Client: The target is a P27 family phage terminase small subunit from the Terrabacteria group, possibly just one domain.

Target sequence: MSKLNCVYEEYIRLSSLFALDSLDSGKRTLVEELLQQAAFMKMELEILKEQIHKYGAVQVSTSGKQRQSEPAKYYTKLMSSFSSTLKTISAIMGKNSGEEDDELDKFLKGL

Starting minibinder: MRRRSSEEIVDRINDLIDEAPNMTPEELRRIADRFEDFLEDLERRNGSSETISRVGLILFVISFFTDF

The two are predicted to dock like this:
Amino acid sequence: MSKLNCVYEEYIRLSSLFALDSLDSGKRTLVEELLQQAAFMKMELEILKEQIHKYGAVQVSTSGKQRQSEPAKYYTKLMSSFSSTLKTISAIMGKNSGEEDDELDKFLKGL
Amino acid sequence: MRRRSSEEIVDRINDLIDEAPNMTPEELRRIADRFEDFLEDLERRNGSSETISRVGLILFVISFFTDF
Repeated sequence: MSKLNCVYEEYIRLSSLFALDSLDSGKRTLVEELLQQAAFMKMELEILKEQIHKYGAVQVSTSGKQRQSEPAKYYTKLMSSFSSTLKTISAIMGKNSGEEDDELDKFLKGL
Repeated sequence: MRRRSSEEIVDRINDLIDEAPNMTPEELRRIADRFEDFLEDLERRNGSSETISRVGLILFVISFFTDF
């Protein structure tokens, strides 16, 4: 609960760093909704991660049978959806050309 | 001849999104600190809103994985 509130507060602080006011109103609305969905997905991923840590990713009976736990199955699917959502936001933020983008590109290459 | 920097930036952000779940919190923190410094410099010199938003997206992605 309190950890989820910290993620939400961090989402609010980080989303304030977006220059959303510079986007047309259609793009701004779409990005805001996608960011809210991304934050919700992260909240669910965090819960599933805690369940996986507590109960394991694989269930093993006393006879030794193994199967992937339900939280582990859902985690994999949700992580894929979360990543796709972030990539959609990135694409909507569009293209920008300029010296600042060149410097960002160089910085990213250095990672 | 050369790809536009914006296309390369989108590709690299997508690569970061794919790699972030596999990074340690320490690696993510170091990257976040570097981008925070870059953002402060952009804001100080009144950088473009689009570039500021892209750095914000990167920091947003990093914050989602730092607490994992």

Consultant: All structures and outcomes here are computed, so each verdict reflects a prediction rather than a measured affinity.

Client: The first step is Asn46Gly, at a binder loop residue with no steady target contact. Is this variant predicted to be the better binder?

Consultant: No, it is predicted to be comparable. Glycine makes no steady contact either, so we keep the starting sequence as the working design.

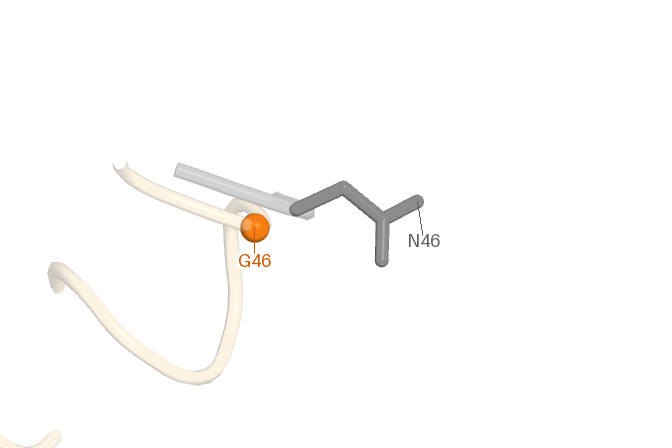
Asn46Gly, with no target residue near enough to draw; close-ups show old side chains in gray, new ones in orange and target residues in blue. The close-ups each come from a single predicted structure, whose polar contacts are dashed; some don't hold up in repeat predictions, and the text doesn't count them.

Client: The binder's Arg45, in helix 2, forms a salt bridge with target Glu103, while its Glu50, in helix 3, grazes target Ser22 and Asn96. Should Arg45Gln with Glu50Gly be avoided?

Consultant: Not necessarily; the pair is predicted to be neutral and is not kept. Neither new residue holds a contact, which suggests the salt bridge contributes little.

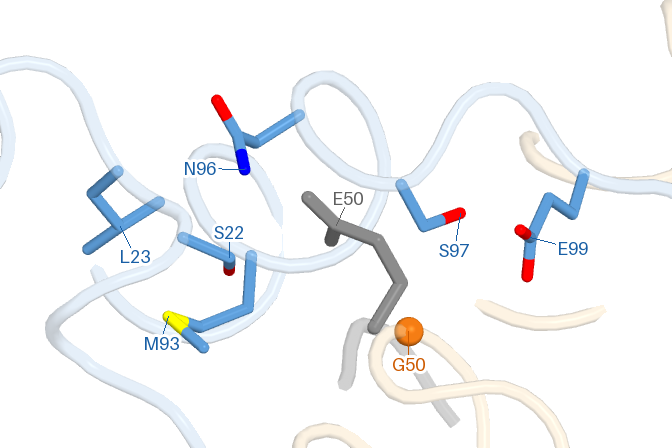
Glu50Gly near target Ser22, Leu23, Met93 and Asn96.

Client: Binder Ile9, in helix 1, rests against target Asp101, Leu104, Asp105 and Leu108. Gly56, in helix 3, brushes target Phe18. What's the predicted outcome of Ile9Ala with Gly56Arg?

Consultant: An improvement, and both enter the working design. Ala9 touches only Asp105, while binder Ile13 now meets Leu108. Arg56 lies against target Leu17 and hydrogen-bonds to its backbone. Less bulk may let helix 1 settle, and arginine adds reach, but their effects can't be separated.

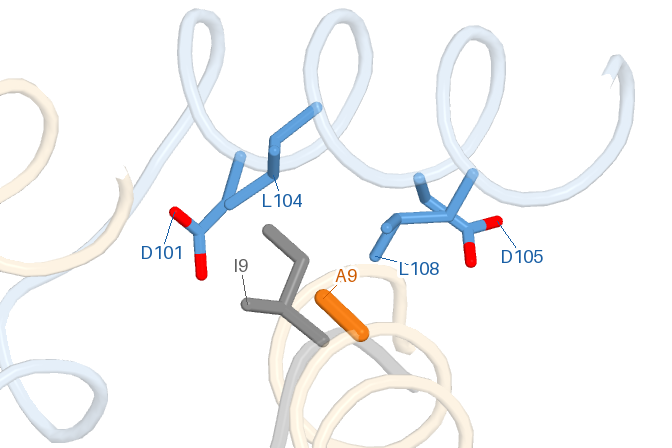
Ile9Ala beside target Asp101, Leu104, Asp105 and Leu108.

Client: Binder Asn14, in helix 1, touches target Lys87. Would Asn14Arg be expected to strengthen the grip?

Consultant: No, the predicted grip weakens, so it is dropped. The complex can't be modelled reliably, but a long, positive side chain beside lysine may bring repulsion or crowding.

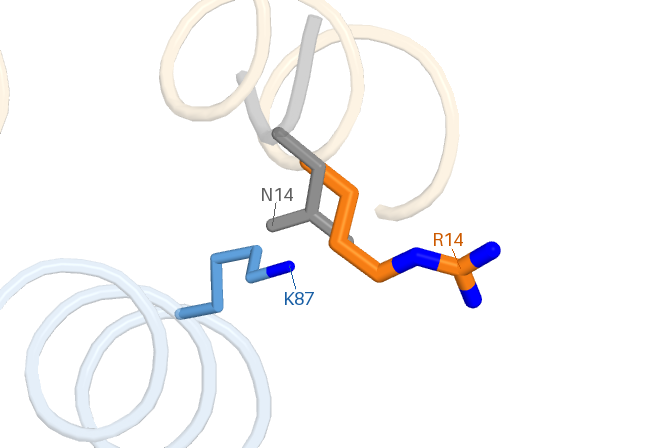
Asn14Arg beside target Lys87.

Client: Binder Arg45 now pairs with target Glu100 and Glu103, and Leu57, in helix 3, nestles against target Phe18, Ile89 and Ser90. Is Arg45Val with Leu57Val predicted to bind better?

Consultant: No, worse, with no trustworthy placement, and we discard it. Since losing Arg45 is tolerated in step two, I suspect valine is too short for the hydrophobic patch at 57, though it may also suit helix 2 poorly.

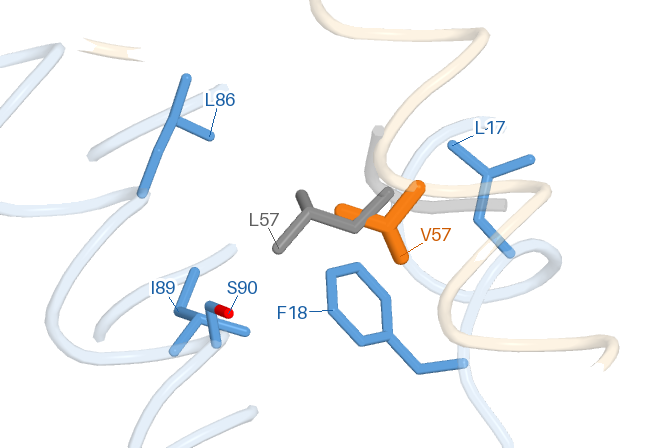
Leu57Val near target Phe18, Leu86, Ile89 and Ser90.

Client: Binder Asn14 touches target Lys87, and Phe60, in helix 3, sits among target Leu14, Leu17, Lys42 and Phe82. Should Asn14Met with Phe60Tyr be avoided?

Consultant: As a pair, yes: predicted binding drops. Met14 still touches Lys87. Tyr60 keeps both leucines and hydrogen-bonds to target Glu10 and Lys42, but leaves Phe82. These contacts don't clearly explain the decline.

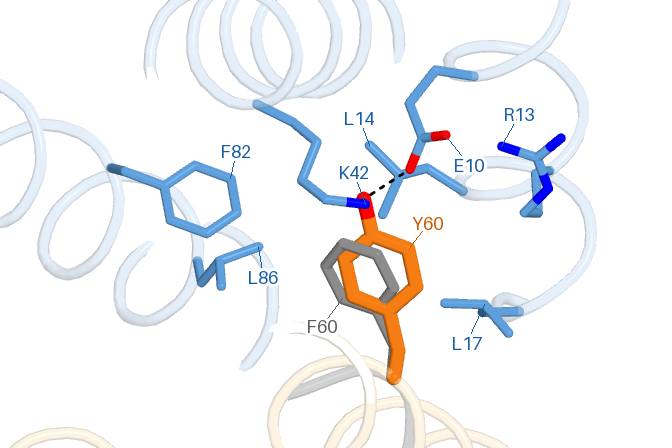
Phe60Tyr among target Glu10, Leu14, Leu17, Lys42 and Phe82.

Client: What's the predicted outcome of Asn14Asp with Phe38Ile? Binder Asn14 adjoins target Lys87, and Phe38, in helix 2, covers target Leu104 and Phe107.

Consultant: A reduction, and the binding arrangement is uncertain, so neither stays. Aspartate might complement lysine, but isoleucine offers less hydrophobic surface than a ring. Still, every variant so far that replaces Asn14 fares worse, so either could be responsible.

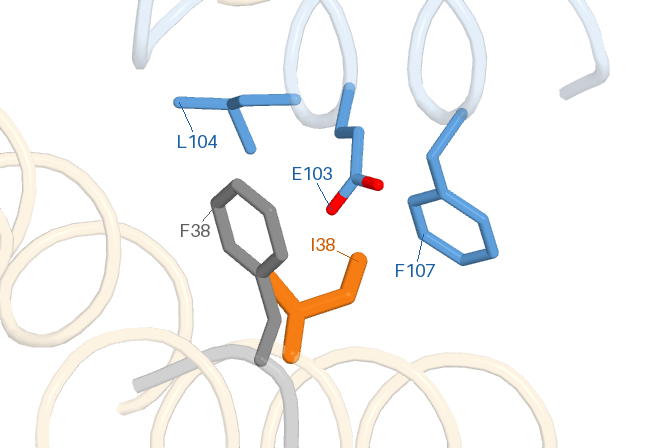
Phe38Ile near target Glu103, Leu104 and Phe107.

Client: Binder Arg45 bridges to target Glu100 and Glu103, and the loop's Gly47 skims Glu100. Would Arg45Ser with Gly47Ala tighten the modelled grip?

Consultant: No, predicted binding stays roughly where it is, as does the working design. Ser45 loses the salt bridges and Ala47 hardly reaches Glu100. Again, that positive charge looks dispensable.

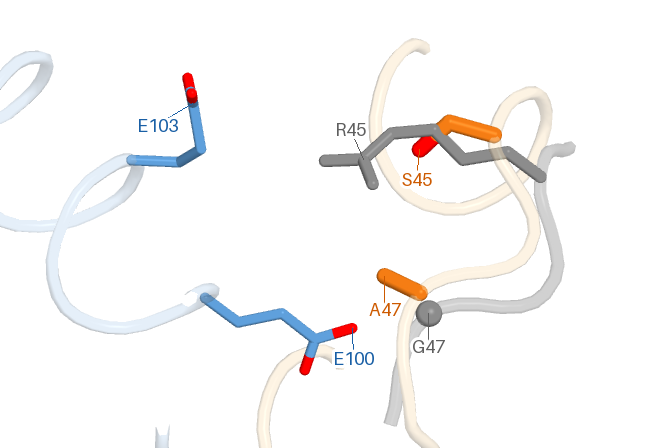
Arg45Ser and Gly47Ala near target Glu100 and Glu103.

Client: Binder Leu57 meets target Phe18, Ile89 and Ser90, while Phe60 meets target Leu14, Leu17, Lys42 and Phe82. Is Leu57Lys with Phe60Asn predicted to be better?

Consultant: No, far worse, and it is rejected. No dependable complex emerges. Putting charged and polar groups against this largely oily surface probably costs both hydrophobic contact and their favorable interactions with water.

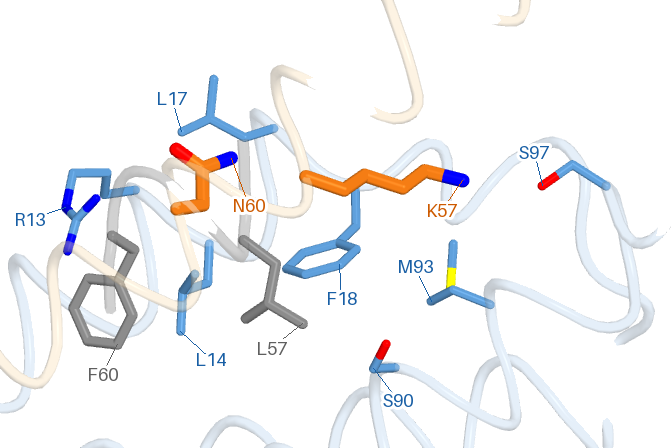
Leu57Lys and Phe60Asn near target Leu14, Leu17, Phe18 and Ser90.

Client: Binder Ile17, in helix 1, contacts target Ser83, Leu86 and Lys87. Ser53, in helix 3, touches target Phe18 and hydrogen-bonds to the backbone of target Ala19. Should Ile17Met with Ser53Thr be avoided?

Consultant: Yes, predicted binding falls sharply, leaving no reliable structure to inspect. Both substitutions look mild, but methionine changes the shape and threonine adds a methyl group, so at least one site may demand a close fit.

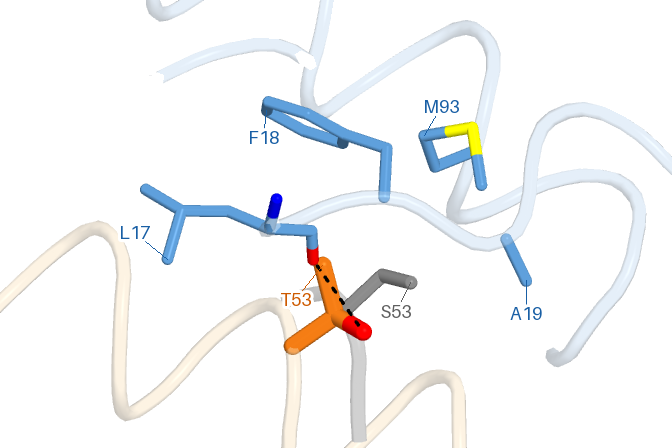
Ser53Thr near target Leu17, Phe18, Ala19 and Met93.

Client: The binder's terminal Phe68 leans on target Lys49 and Tyr75. What's the predicted outcome of Phe68Gln?

Consultant: An improvement, which joins the working design. Gln68 hydrogen-bonds to Tyr75 and makes a backbone hydrogen bond with Lys49. This polar edge seems to suit an amide better than a hydrophobic ring.

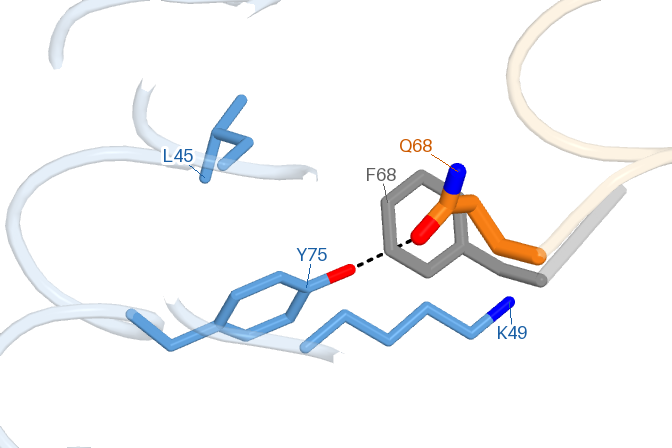
Phe68Gln beside target Leu45, Lys49 and Tyr75.

Client: Binder Glu50 now touches target Leu23 and hydrogen-bonds to target Asn96. Phe60 still lies among target Leu14, Leu17, Lys42 and Phe82. Would Glu50Pro with Phe60Tyr strengthen the predicted grip?

Consultant: No, it stays about level, and neither is adopted. Pro50 touches Asn96 without the hydrogen bond, while Tyr60 bonds to target Glu10 and adds contact with target Arg13. A gain and a loss may cancel, or both may be minor.

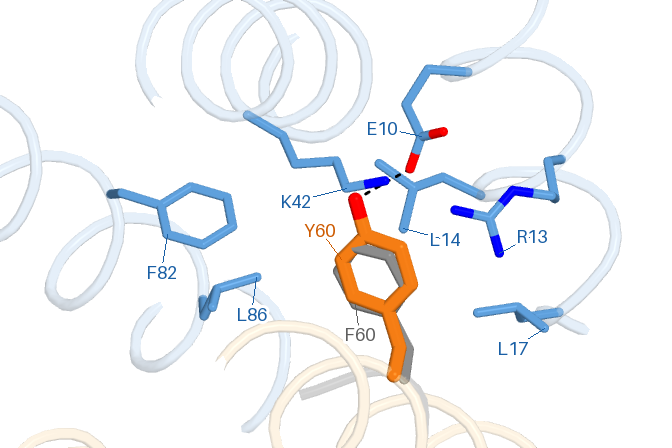
Phe60Tyr near target Glu10, Arg13, Leu14, Leu17 and Lys42.

Client: Binder Gly47 currently has no steady partner, and Phe60 has those same neighbors. Is Gly47Ala with Phe60Tyr predicted to be the better binder?

Consultant: Yes, it is predicted better, and both are carried forward. Ala47 just brushes target Glu100. Tyr60 hydrogen-bonds to target Glu10 while its ring stays on the leucines. Alanine may steady the loop as the hydroxyl adds an anchor. Yet that bond also appears in the worse and neutral tyrosine variants, so it can't explain the gain alone.

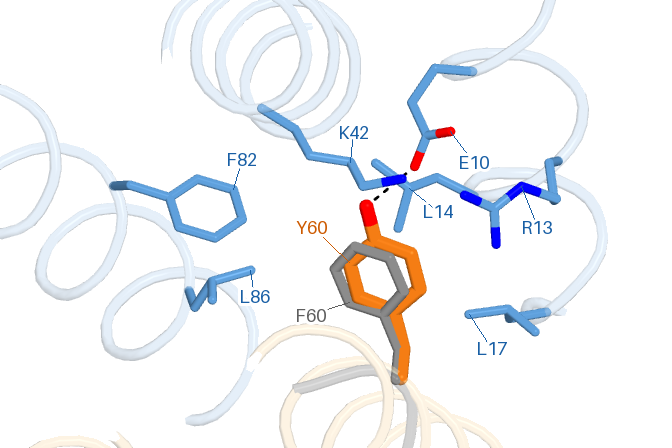
Phe60Tyr with target Glu10, Leu14, Leu17 and Phe82.

Client: In helix 2, binder Arg34 lies along target Phe107 and Leu111 and hydrogen-bonds to the backbone of target Gly110. Binder Asp37 has no steady contact. Should Arg34Lys with Asp37Ser be avoided?

Consultant: Not necessarily; it is computed to be neutral, and the working design stands. Lys34 retains Phe107 and Leu111 but loses the hydrogen bond, and Ser37 finds no partner. The side chain's hydrocarbon stretch may matter more than its tip.

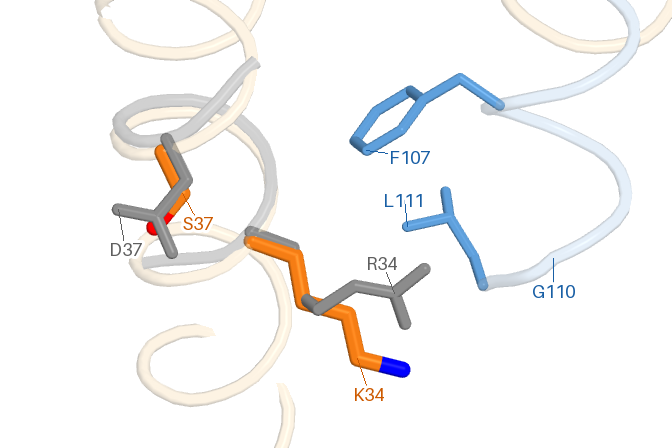
Arg34Lys and Asp37Ser, with target Phe107, Gly110 and Leu111.

Client: Binder Arg12, in helix 1, forms a salt bridge with target Asp105 and touches Leu108 and the like-charged Lys109. Binder Phe64, in helix 3, meets target Lys42, Met79 and Phe82. What's the predicted outcome of Arg12Glu with Phe64Met?

Consultant: A large reduction, so both are discarded. Glu12 has no steady contact, Met64 loses Lys42, and the binder shifts, with its Ser5 and Ser6 leaving target Asp102 and Asp101. Repulsion from that acidic helix is plausible, though losing the ring may contribute too.

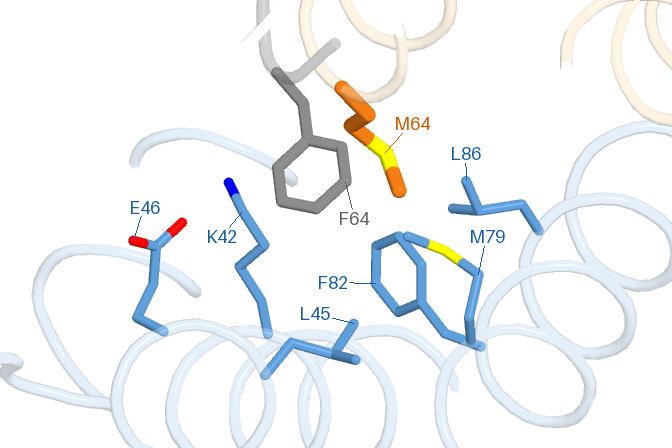
Phe64Met near target Lys42, Leu45, Met79 and Phe82.

Client: Binder Val10, in helix 1, has no steady contact, and Arg45 pairs with target Glu103. Would Val10Asn with Arg45Gln be expected to strengthen the grip?

Consultant: Yes, predicted binding strengthens, and both enter the working design. Asn10 reaches target Ala91, while Gln45 gives up the salt bridge. Gln45 is part of a neutral pair in step two, which hints at Asn10, but nothing isolates it.

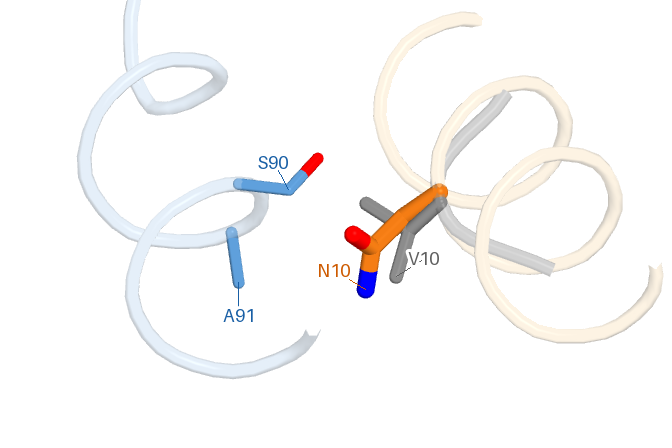
Val10Asn near target Ser90 and Ala91.

Client: Binder Ile13, in helix 1, touches target Leu108, and Asp67, ending helix 3, makes a backbone hydrogen bond with target Lys49. Is Ile13Phe with Asp67Ile predicted to bind better?

Consultant: No, worse, so neither is kept. Phe13 adds target Leu104, but binder Ala9 loses target Asp105, and Ile67 has no steady contact. The ring may crowd helix 1, or isoleucine may suit the polar edge poorly.

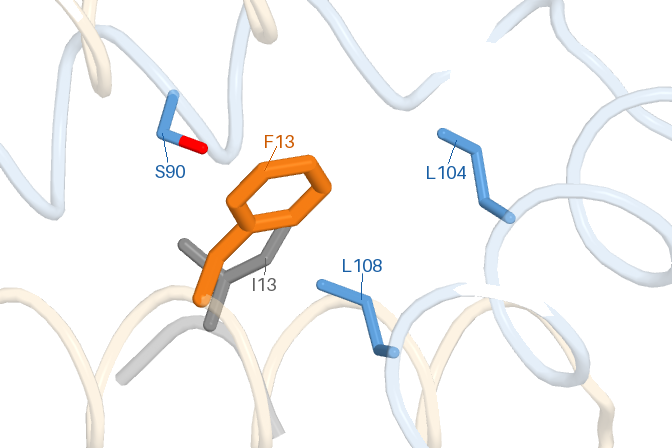
Ile13Phe near target Ser90, Leu104 and Leu108.

Client: Which design is best overall?

Consultant: The one carrying Ile9Ala, Val10Asn, Arg45Gln, Gly47Ala, Gly56Arg, Phe60Tyr and Phe68Gln. It is predicted to bind far better than the start, with a confidently modelled interface.

Final sequence: MRRRSSEEANDRINDLIDEAPNMTPEELRRIADRFEDFLEDLERQNASSETISRVRLILYVISFFTDQ

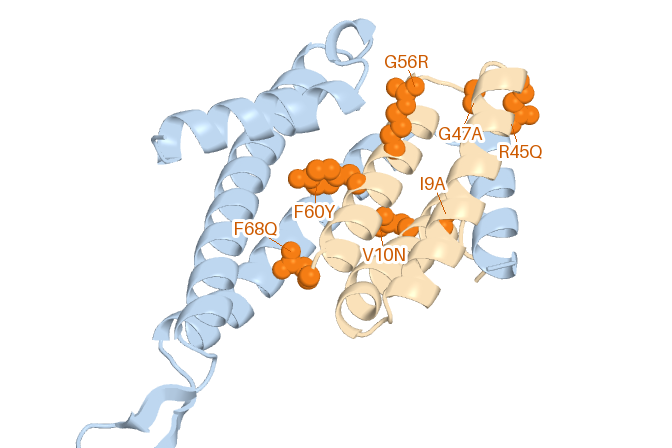
The final complex, with the target pale blue, the binder pale orange and side chains that differ from the start as orange spheres.

Client: What does this target want from a binder?

Consultant: The predictions favor covering two hydrophobic regions. Binder Leu57, Tyr60, Val61 and Phe64, joined by Ile17, meet the surface that includes target Leu14, Leu17, Phe18, Phe82 and Leu86. Binder Ile13, Phe35, Phe38 and a long side chain at 34 cover target Leu104, Phe107, Leu108 and Leu111.

Around these, they favor polar partners on the binder: Arg12 for target Asp105, a hydroxyl at 60 for target Glu10, and glutamine at 68 for target Tyr75. Small residues at 9 and 47, asparagine at 10 and arginine at 56 belong to improved pairs, while the charge at 45 appears optional.

They disfavor replacing binder Asn14, shrinking or polarizing the hydrophobic anchors, making position 12 acidic, and altering the fit at 13, 17 or 53. Most of that evidence comes from pairs, so only the benefit of Gln68 and the cost of Arg14 are tied to single substitutions.